The target is a CARDB domain-containing protein from Haloarcula.

Target sequence, numbered from its first residue: MQLTNTGSTTQEFEFTVTVDRETVYEETHTVAADEDGATVELDDALPDRQGTITIATTIAGTDISEETTFDDDNCYDVIVEYTGDNVVHWQSGSSDCDAFQ

Starting nanobody, numbered sequentially along the chain as shown: QVQLVESGGGSVQPGESLRLSCQASGRDSDIRHWAWYRQAPGKQRELVARIGSRDRTFYGDSAWGRFTISRDNTRNTVYLQMTSLNVEDTAVYYCNGQRAVGDSGRYLKNYWGRGTQVTVSS

Nothing below was tested at the bench: the structures and the effects on binding alike are a model's predictions.

The first trial put Y59N + L108K into the starting nanobody, which was the current lead. Per the model, the pair probably impaired recognition of the target, so the lead stayed as it was. Y59, in CDR2, had paired backbone to backbone with the target's G93; N59 only grazed Q91. L108, in CDR3, had packed against the target's Q2, T39 and E41 and shared a backbone hydrogen bond with T39. K108 kept some packing on T39 and gained a salt bridge with E41, but the lead's own links to E41, from R32 and H33 in CDR1, disappeared. The new lysine may simply have competed for an acid that was already in use. Because the replacements came together, neither can be blamed alone.

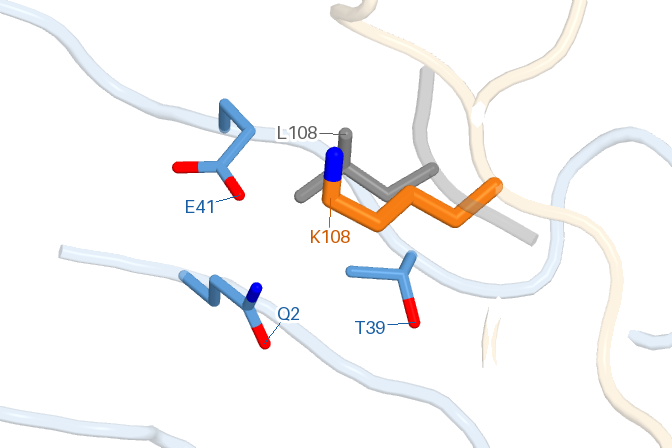
The L108K replacement near Q2, T39 and E41 of the target, with the old side chain in gray, the new one in orange and the target's residues in blue. Only one of the repeated predictions is pictured each time, with dashes for its possible hydrogen bonds; the description keeps to bonds found in a majority of the models.

The next trial tested F58L. Carrying it, the binder was predicted to attach to the target less firmly, and the current lead was kept. F58 sits in CDR2, where its ring lay against the target's Y76, D77, S92, G93 and F100. L58 touched only D77, Q91 and S92. Nearby, R56 picked up a hydrogen bond to the backbone of D98 and some packing on Q101, while H33 lost its hydrogen bond to E41. The likely reason for the drop is size: leucine is smaller than phenylalanine, has no aromatic ring, and covered less of this surface.

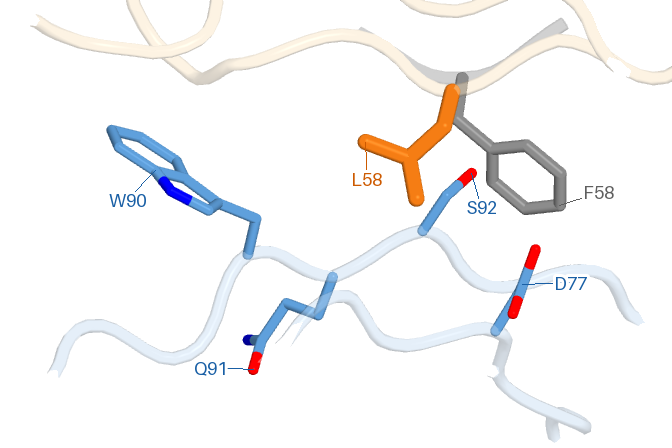
The F58L replacement near D77, W90, Q91 and S92 of the target, with the old binder laid onto the new pose.

The same CDR2 position changed again in the trial of F58P + R106Q. With both swapped in, the model expected a weaker binder than the current lead, which therefore stood. P58 came near only S94 of the target, so nearly all of the phenylalanine's packing was gone. R106, in CDR3, had offered E41 a backbone-to-backbone hydrogen bond, and Q106 still made it. The binder also settled in a shifted pose, in which R56 no longer rested on F100. Proline's small, rigid ring probably could not replace the broad aromatic face, though the trial does not separate the two replacements.

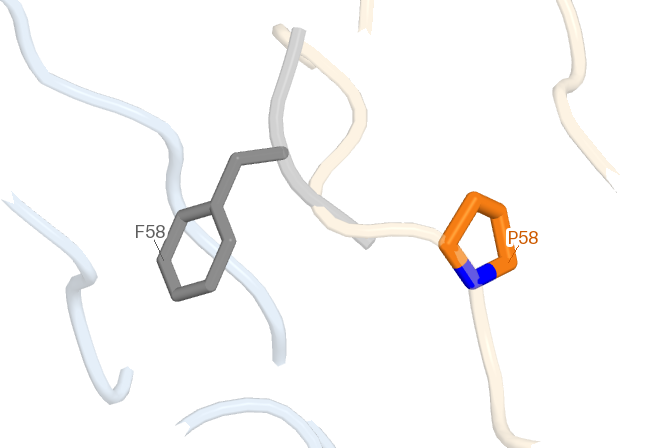
The F58P replacement, with the old binder laid onto the new pose and no target residue close enough to be drawn.

Another trial joined H33S + N110F. Per the model, this pair probably impaired recognition of the target severely, and the current lead did not change. H33 in CDR1 had hydrogen-bonded to the target's E41, and N110 in CDR3 had hydrogen-bonded to T39 and to the backbone of G37. The model could not place the variant on the target with any confidence, so there are no new contacts to read. One plausible factor is that phenylalanine's side chain cannot hydrogen-bond as asparagine's does, but the share owed to each replacement is unknown.

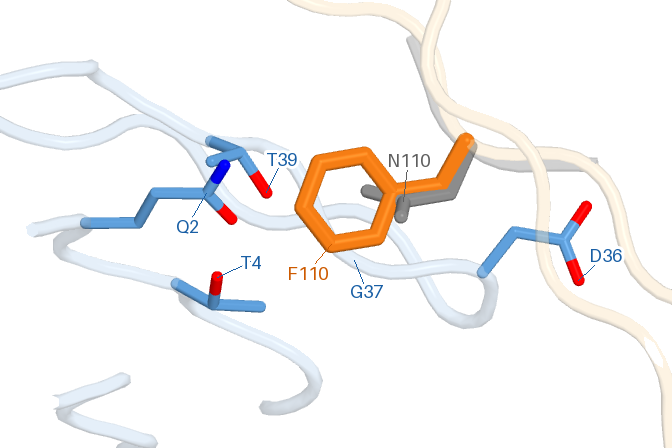
The N110F replacement near Q2, T4, D36, G37 and T39 of the target, with the variant laid onto the earlier design's pose.

R106S was then tried by itself. Carrying it, the binder was predicted to attach to the target with about equal firmness, and the current lead was retained. The one contact recorded for R106 was its backbone pairing with the target's E41, and S106 made the same pairing. That fits the result: a bond made by the backbone need not depend on which side chain is present, and here the arginine's side chain had no recorded contact to lose.

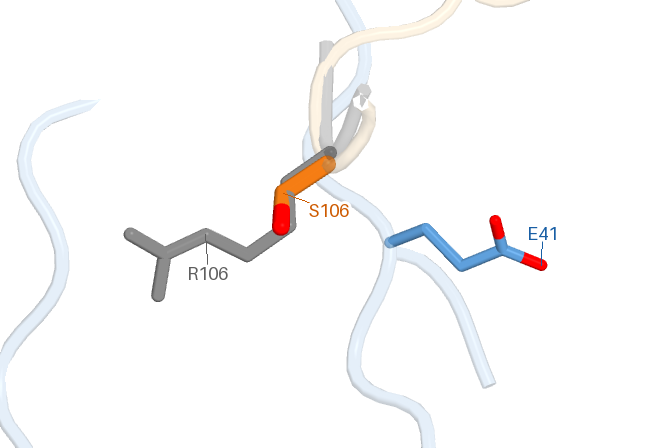
The R106S replacement near E41 of the target.

In CDR2, the next trial made the replacement R56Y. Swapped in, it was expected to give a weaker binder, so the current lead remained. R56 had packed on the target's F100. Y56 packed on both A99 and F100, and R45, in the framework, gained a hydrogen bond to the backbone of T6. On contacts alone this looks like a modest gain, so they do not explain the predicted loss. Tyrosine does lack arginine's positive charge, but nothing in the contacts shows that this was the cause.

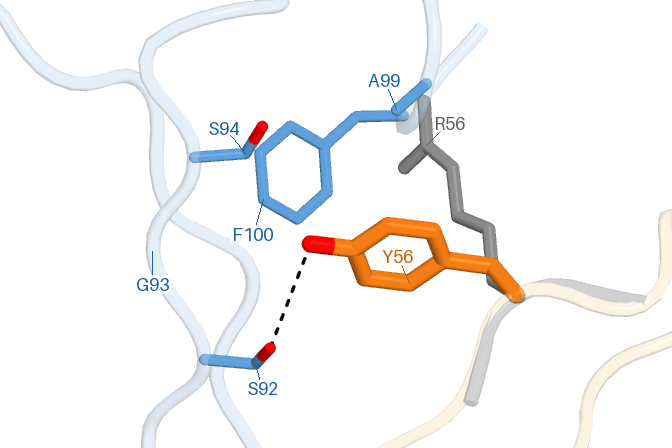
The R56Y replacement near S92, G93, S94, A99 and F100 of the target, with the old binder laid onto the new pose.

R50D reversed a charge elsewhere in CDR2. Per the model, it probably impaired recognition of the target badly, and the current lead was untouched. R50 had formed a salt bridge with the target's D77 and packed on I79. With D50 the model found no placement it could trust. The likely reason is plain electrostatics: an acid put where a base had faced D77 should repel that aspartate rather than attract it.

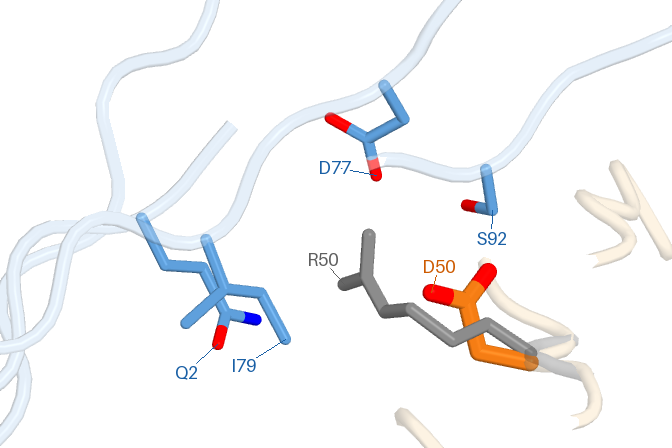
The R50D replacement near Q2, D77, I79 and S92 of the target, with the variant laid onto the earlier design's pose.

The trial of D30S + G105P changed two positions with little direct role. Carrying both, the binder was predicted to attach to the target more firmly, and it became the current lead. D30, in CDR1, had no lasting contact with the target, and neither did S30. G105, in CDR3, just reached E41, as did P105. The contacts therefore do not account for the gain. Proline is stiffer than glycine and may have steadied the loop, but the two replacements were not tested apart.

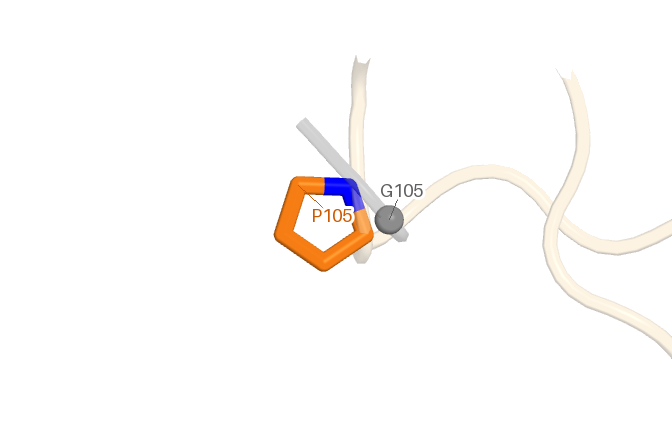
The G105P replacement, with no target residue close enough to be drawn.

R106S came up again, this time on the new lead. Swapped in, it was expected to leave a weaker binder, and the lead was not replaced. In this lead R106 did more than pair its backbone with the target's E41: it also packed on V40. S106 kept the backbone pairing and lost the packing. Serine is probably too short to replace that contact, which the starting nanobody had not shown when the same replacement made little difference.

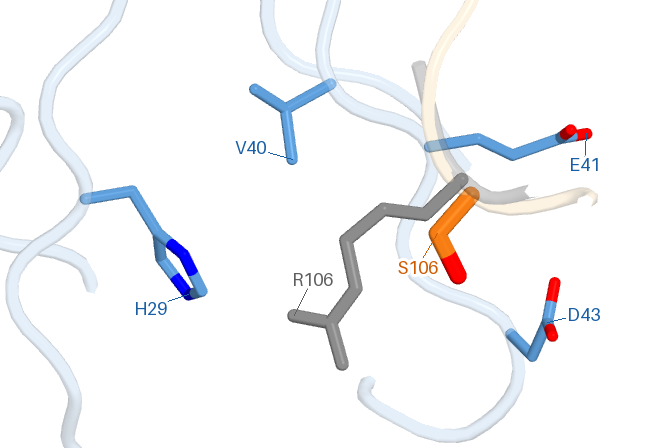
The R106S replacement near H29, V40, E41 and D43 of the target.

The following trial made the single replacement H33N in CDR1. Per the model, it probably enhanced recognition of the target, and the variant became the current lead. H33 had hydrogen-bonded to the target's E41, and N33 did the same. The only other recorded difference was a small loss, as W64 in the framework stopped packing on S95. Asparagine is a smaller polar residue that can still serve E41, but the contacts do not show why it should do better than histidine.

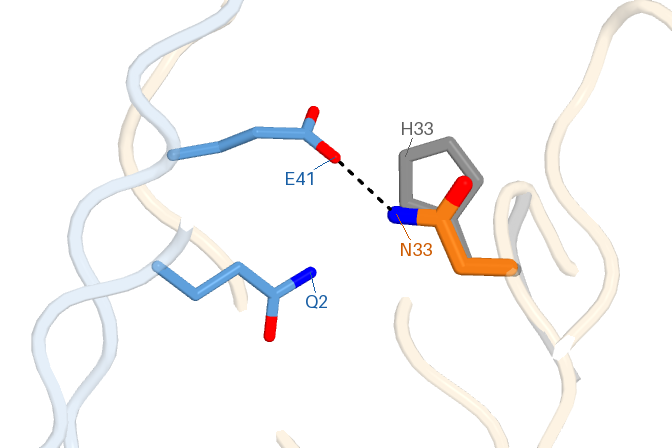
The H33N replacement near Q2 and E41 of the target.

F58L was also repeated on the new lead. Carrying it, the binder was predicted to attach to the target much less firmly, so the lead held. F58 now touched the target's Y76, D77, S92, G93, S94 and F100, whereas L58 reached D77, V78, I79 and S92. The pose shifted. R45 hydrogen-bonded to T6, E46 packed on W90 and R50 packed on Q2, but Y59 lost its backbone pairing with G93, R56 left A99 and W64 left N74. Leucine's smaller, non-aromatic side chain again seems a poor substitute, and the new contacts did not make up for it.

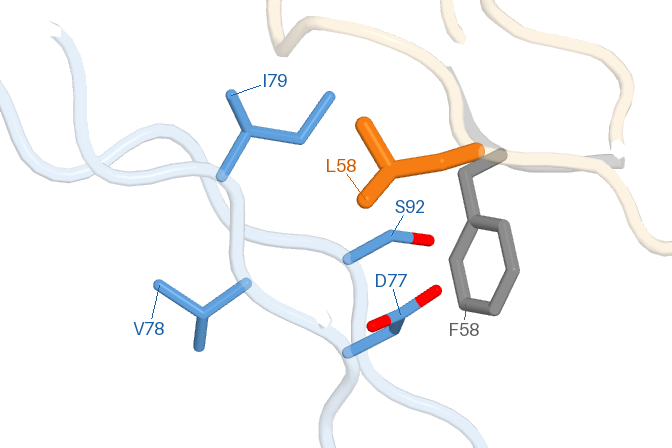
The F58L replacement near D77, V78, I79 and S92 of the target, with the old binder laid onto the new pose.

L108F tested a larger side chain in CDR3. Swapped in, it was expected to make a weaker binder, and the current lead stayed. L108 had packed on the target's T39 and E41 while its backbone paired with T39. F108 kept the backbone pairing and the packing on E41, but lost the packing on T39. The bulkier ring probably fits this spot less well than leucine.

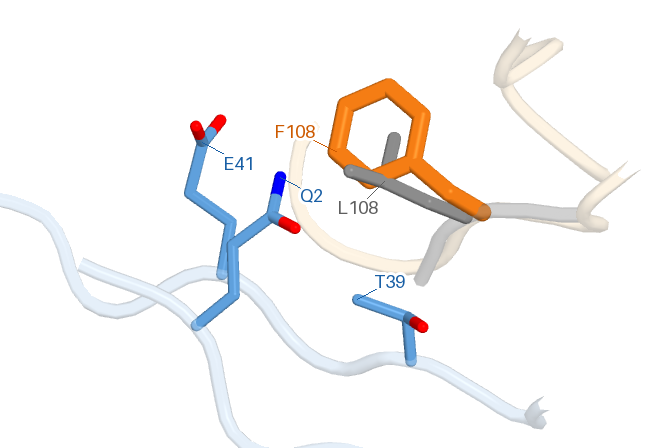
The L108F replacement near Q2, T39 and E41 of the target.

The trial of R56K + Y107L changed CDR2 and CDR3 together. Per the model, the pair probably impaired recognition of the target, and the current lead was kept. R56 had packed on the target's A99 and hydrogen-bonded to its backbone; K56 packed on F100 instead. Y107 had packed on V40, while L107 made only slight contact with T39 and V40. Lysine keeps the positive charge but has fewer groups for hydrogen bonding than arginine, which may have mattered. How much of the loss belongs to either replacement is unresolved.

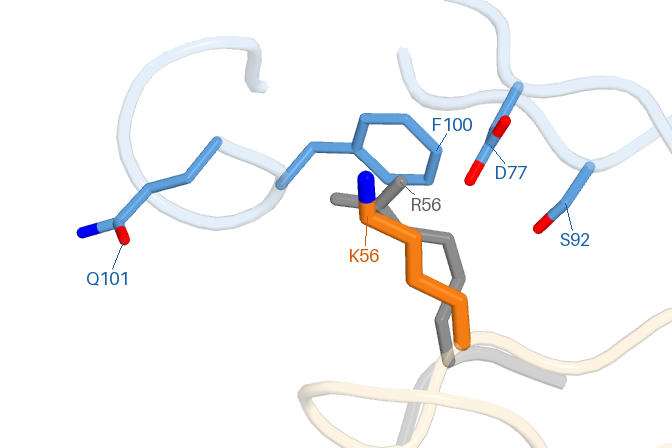
The R56K replacement near D77, S92, F100 and Q101 of the target, with the old binder laid onto the new pose.

R56F followed as a single replacement. Carrying it, the binder was predicted to attach to the target less firmly, and the current lead stood. F56 kept no lasting contact with the target, giving up both the packing on A99 and the hydrogen bond to its backbone. Around it, L47 lost its packing on W90, and W64 exchanged N74 for S95. Phenylalanine's side chain has nothing to hydrogen-bond with, which probably contributed.

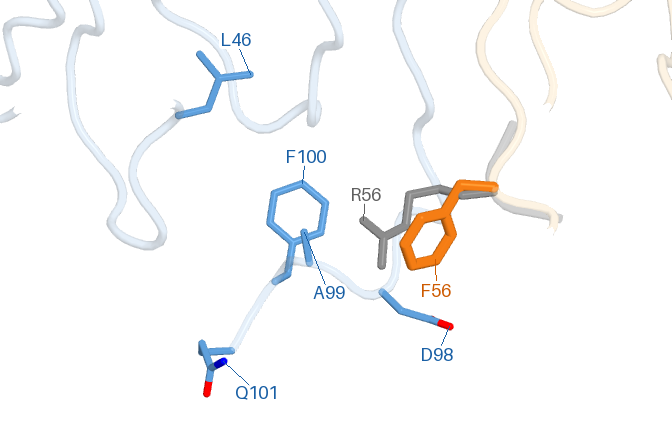
The R56F replacement near L46, D98, A99, F100 and Q101 of the target.

L108S took the CDR3 position to a small polar residue. Swapped in, it was expected to give a much weaker binder, and the current lead was unchanged. S108 still paired its backbone with the target's T39, but the packing on T39 and E41 was gone. The pose shifted too: R32 lost its salt bridge with E41 and R50 its salt bridge with D77, while R56 took up D77 and Q44 hydrogen-bonded to D85. Serine is probably too small and too polar to replace leucine's greasy contact.

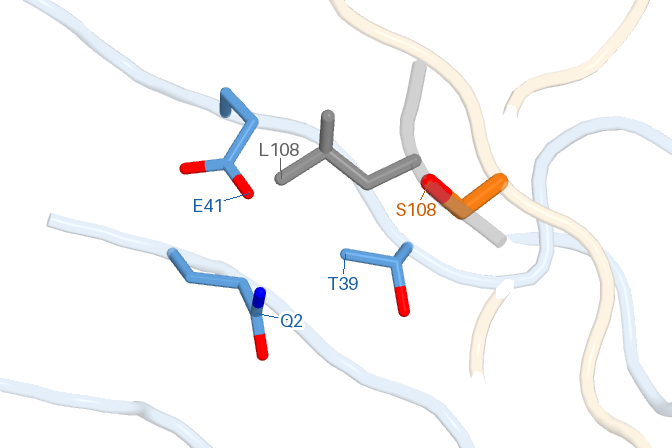
The L108S replacement near Q2, T39 and E41 of the target.

G52L filled an empty spot in CDR2. Per the model, it probably enhanced recognition of the target, and the variant became the current lead. G52 had made no lasting contact; L52 packed on the target's I79. In the shifted pose, Y37 packed on and hydrogen-bonded to E81, and Q44 packed on D85. There were costs: R50 lost its salt bridge with D77, R56 its packing on A99, and F58 its packing on G93. The likeliest reason for the gain is that leucine gave the hydrophobic I79 a greasy partner that glycine, with no side chain, could not.

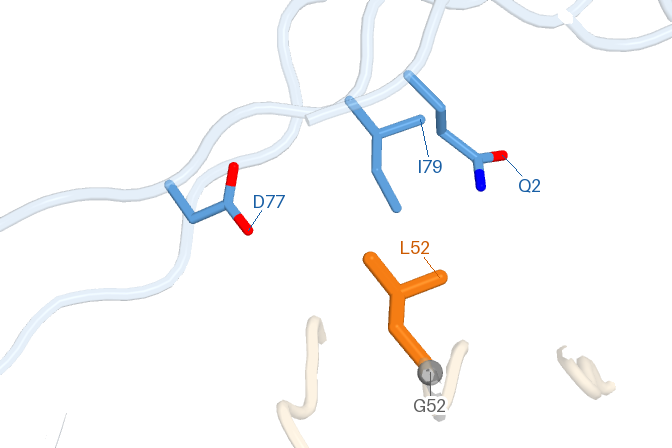
The G52L replacement near Q2, D77 and I79 of the target, with the old binder laid onto the new pose.

The trial of R106G + N110F returned to CDR3. Carrying both, the binder was predicted to attach to the target much less firmly, so the current lead remained. G106 lost the backbone pairing with the target's E41 and merely skimmed T39 and V40. F110 gave up asparagine's hydrogen bond to T39 and packed on T4, A38 and T39. Contacts from R45 to the backbone of T6, from Y107 to V40 and from W112 to T6 also vanished. Glycine's flexibility may have loosened the loop, but the pair cannot be untangled.

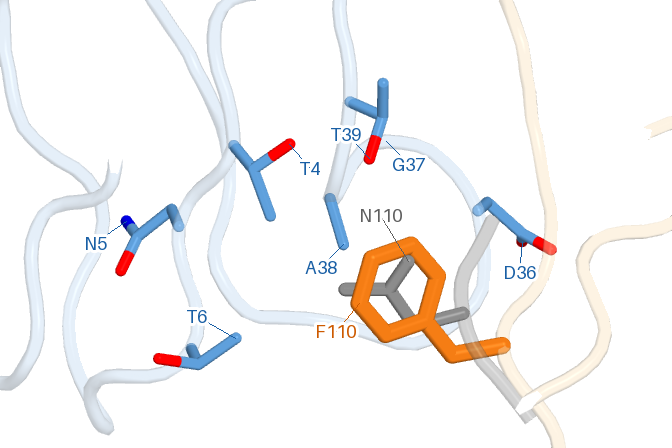
The N110F replacement near T4, N5, T6, D36, G37, A38 and T39 of the target.

The best design overall was therefore the lead set by G52L, which carries D30S, G105P, H33N and G52L and is predicted to bind far better than the starting nanobody.

Final sequence: QVQLVESGGGSVQPGESLRLSCQASGRDSSIRNWAWYRQAPGKQRELVARILSRDRTFYGDSAWGRFTISRDNTRNTVYLQMTSLNVEDTAVYYCNGQRAVGDSPRYLKNYWGRGTQVTVSS

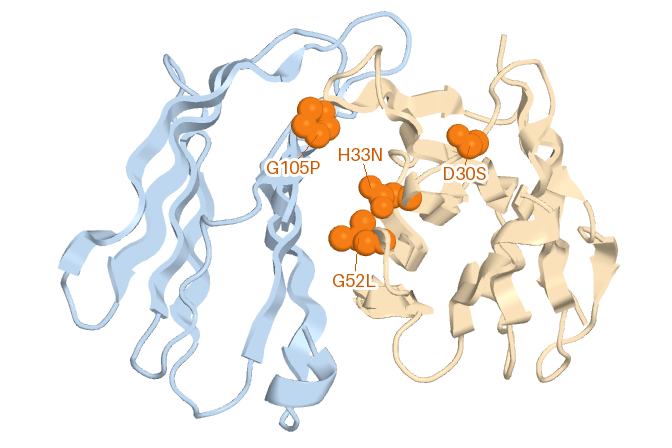
The whole final complex, with the target in pale blue, the binder in pale orange and the side chains that differ from the start shown as orange spheres.

The predictions favor a binder that meets this target with a mix of greasy packing and well-placed positive charge. In CDR2, position 58 wants a large aromatic: leucine was predicted to be worse both times, and proline also fell short, though in a pair. Position 56 favors arginine, which in the final model bridges to D77 and hydrogen-bonds to the backbone of F100. Tyrosine and phenylalanine each scored as weaker there, and lysine did so alongside another replacement. Position 50 should not carry an acid, since D77 lies close by. Position 52 rewards a greasy side chain that can reach I79.

In CDR3, leucine suits position 108: phenylalanine and serine were each predicted to be worse, serine by far, and lysine lost out in a pair. Backbone pairing with T39 and E41 is worth preserving, but it is not sufficient, since L108S kept its pairing and still fell badly. At 106, arginine looks the safer choice, although serine cost little in the starting nanobody. Asparagine at 110 is best left alone, with the caution that phenylalanine was tried there only in pairs.

In CDR1, asparagine at 33 serves E41 well, beside the salt bridge from R32, which was never varied. D30S + G105P helped as a pair for reasons the contacts do not reveal. The things to avoid are acids facing D77, shrinking the aromatic at 58, and trading the leucine at 108 for something small and polar.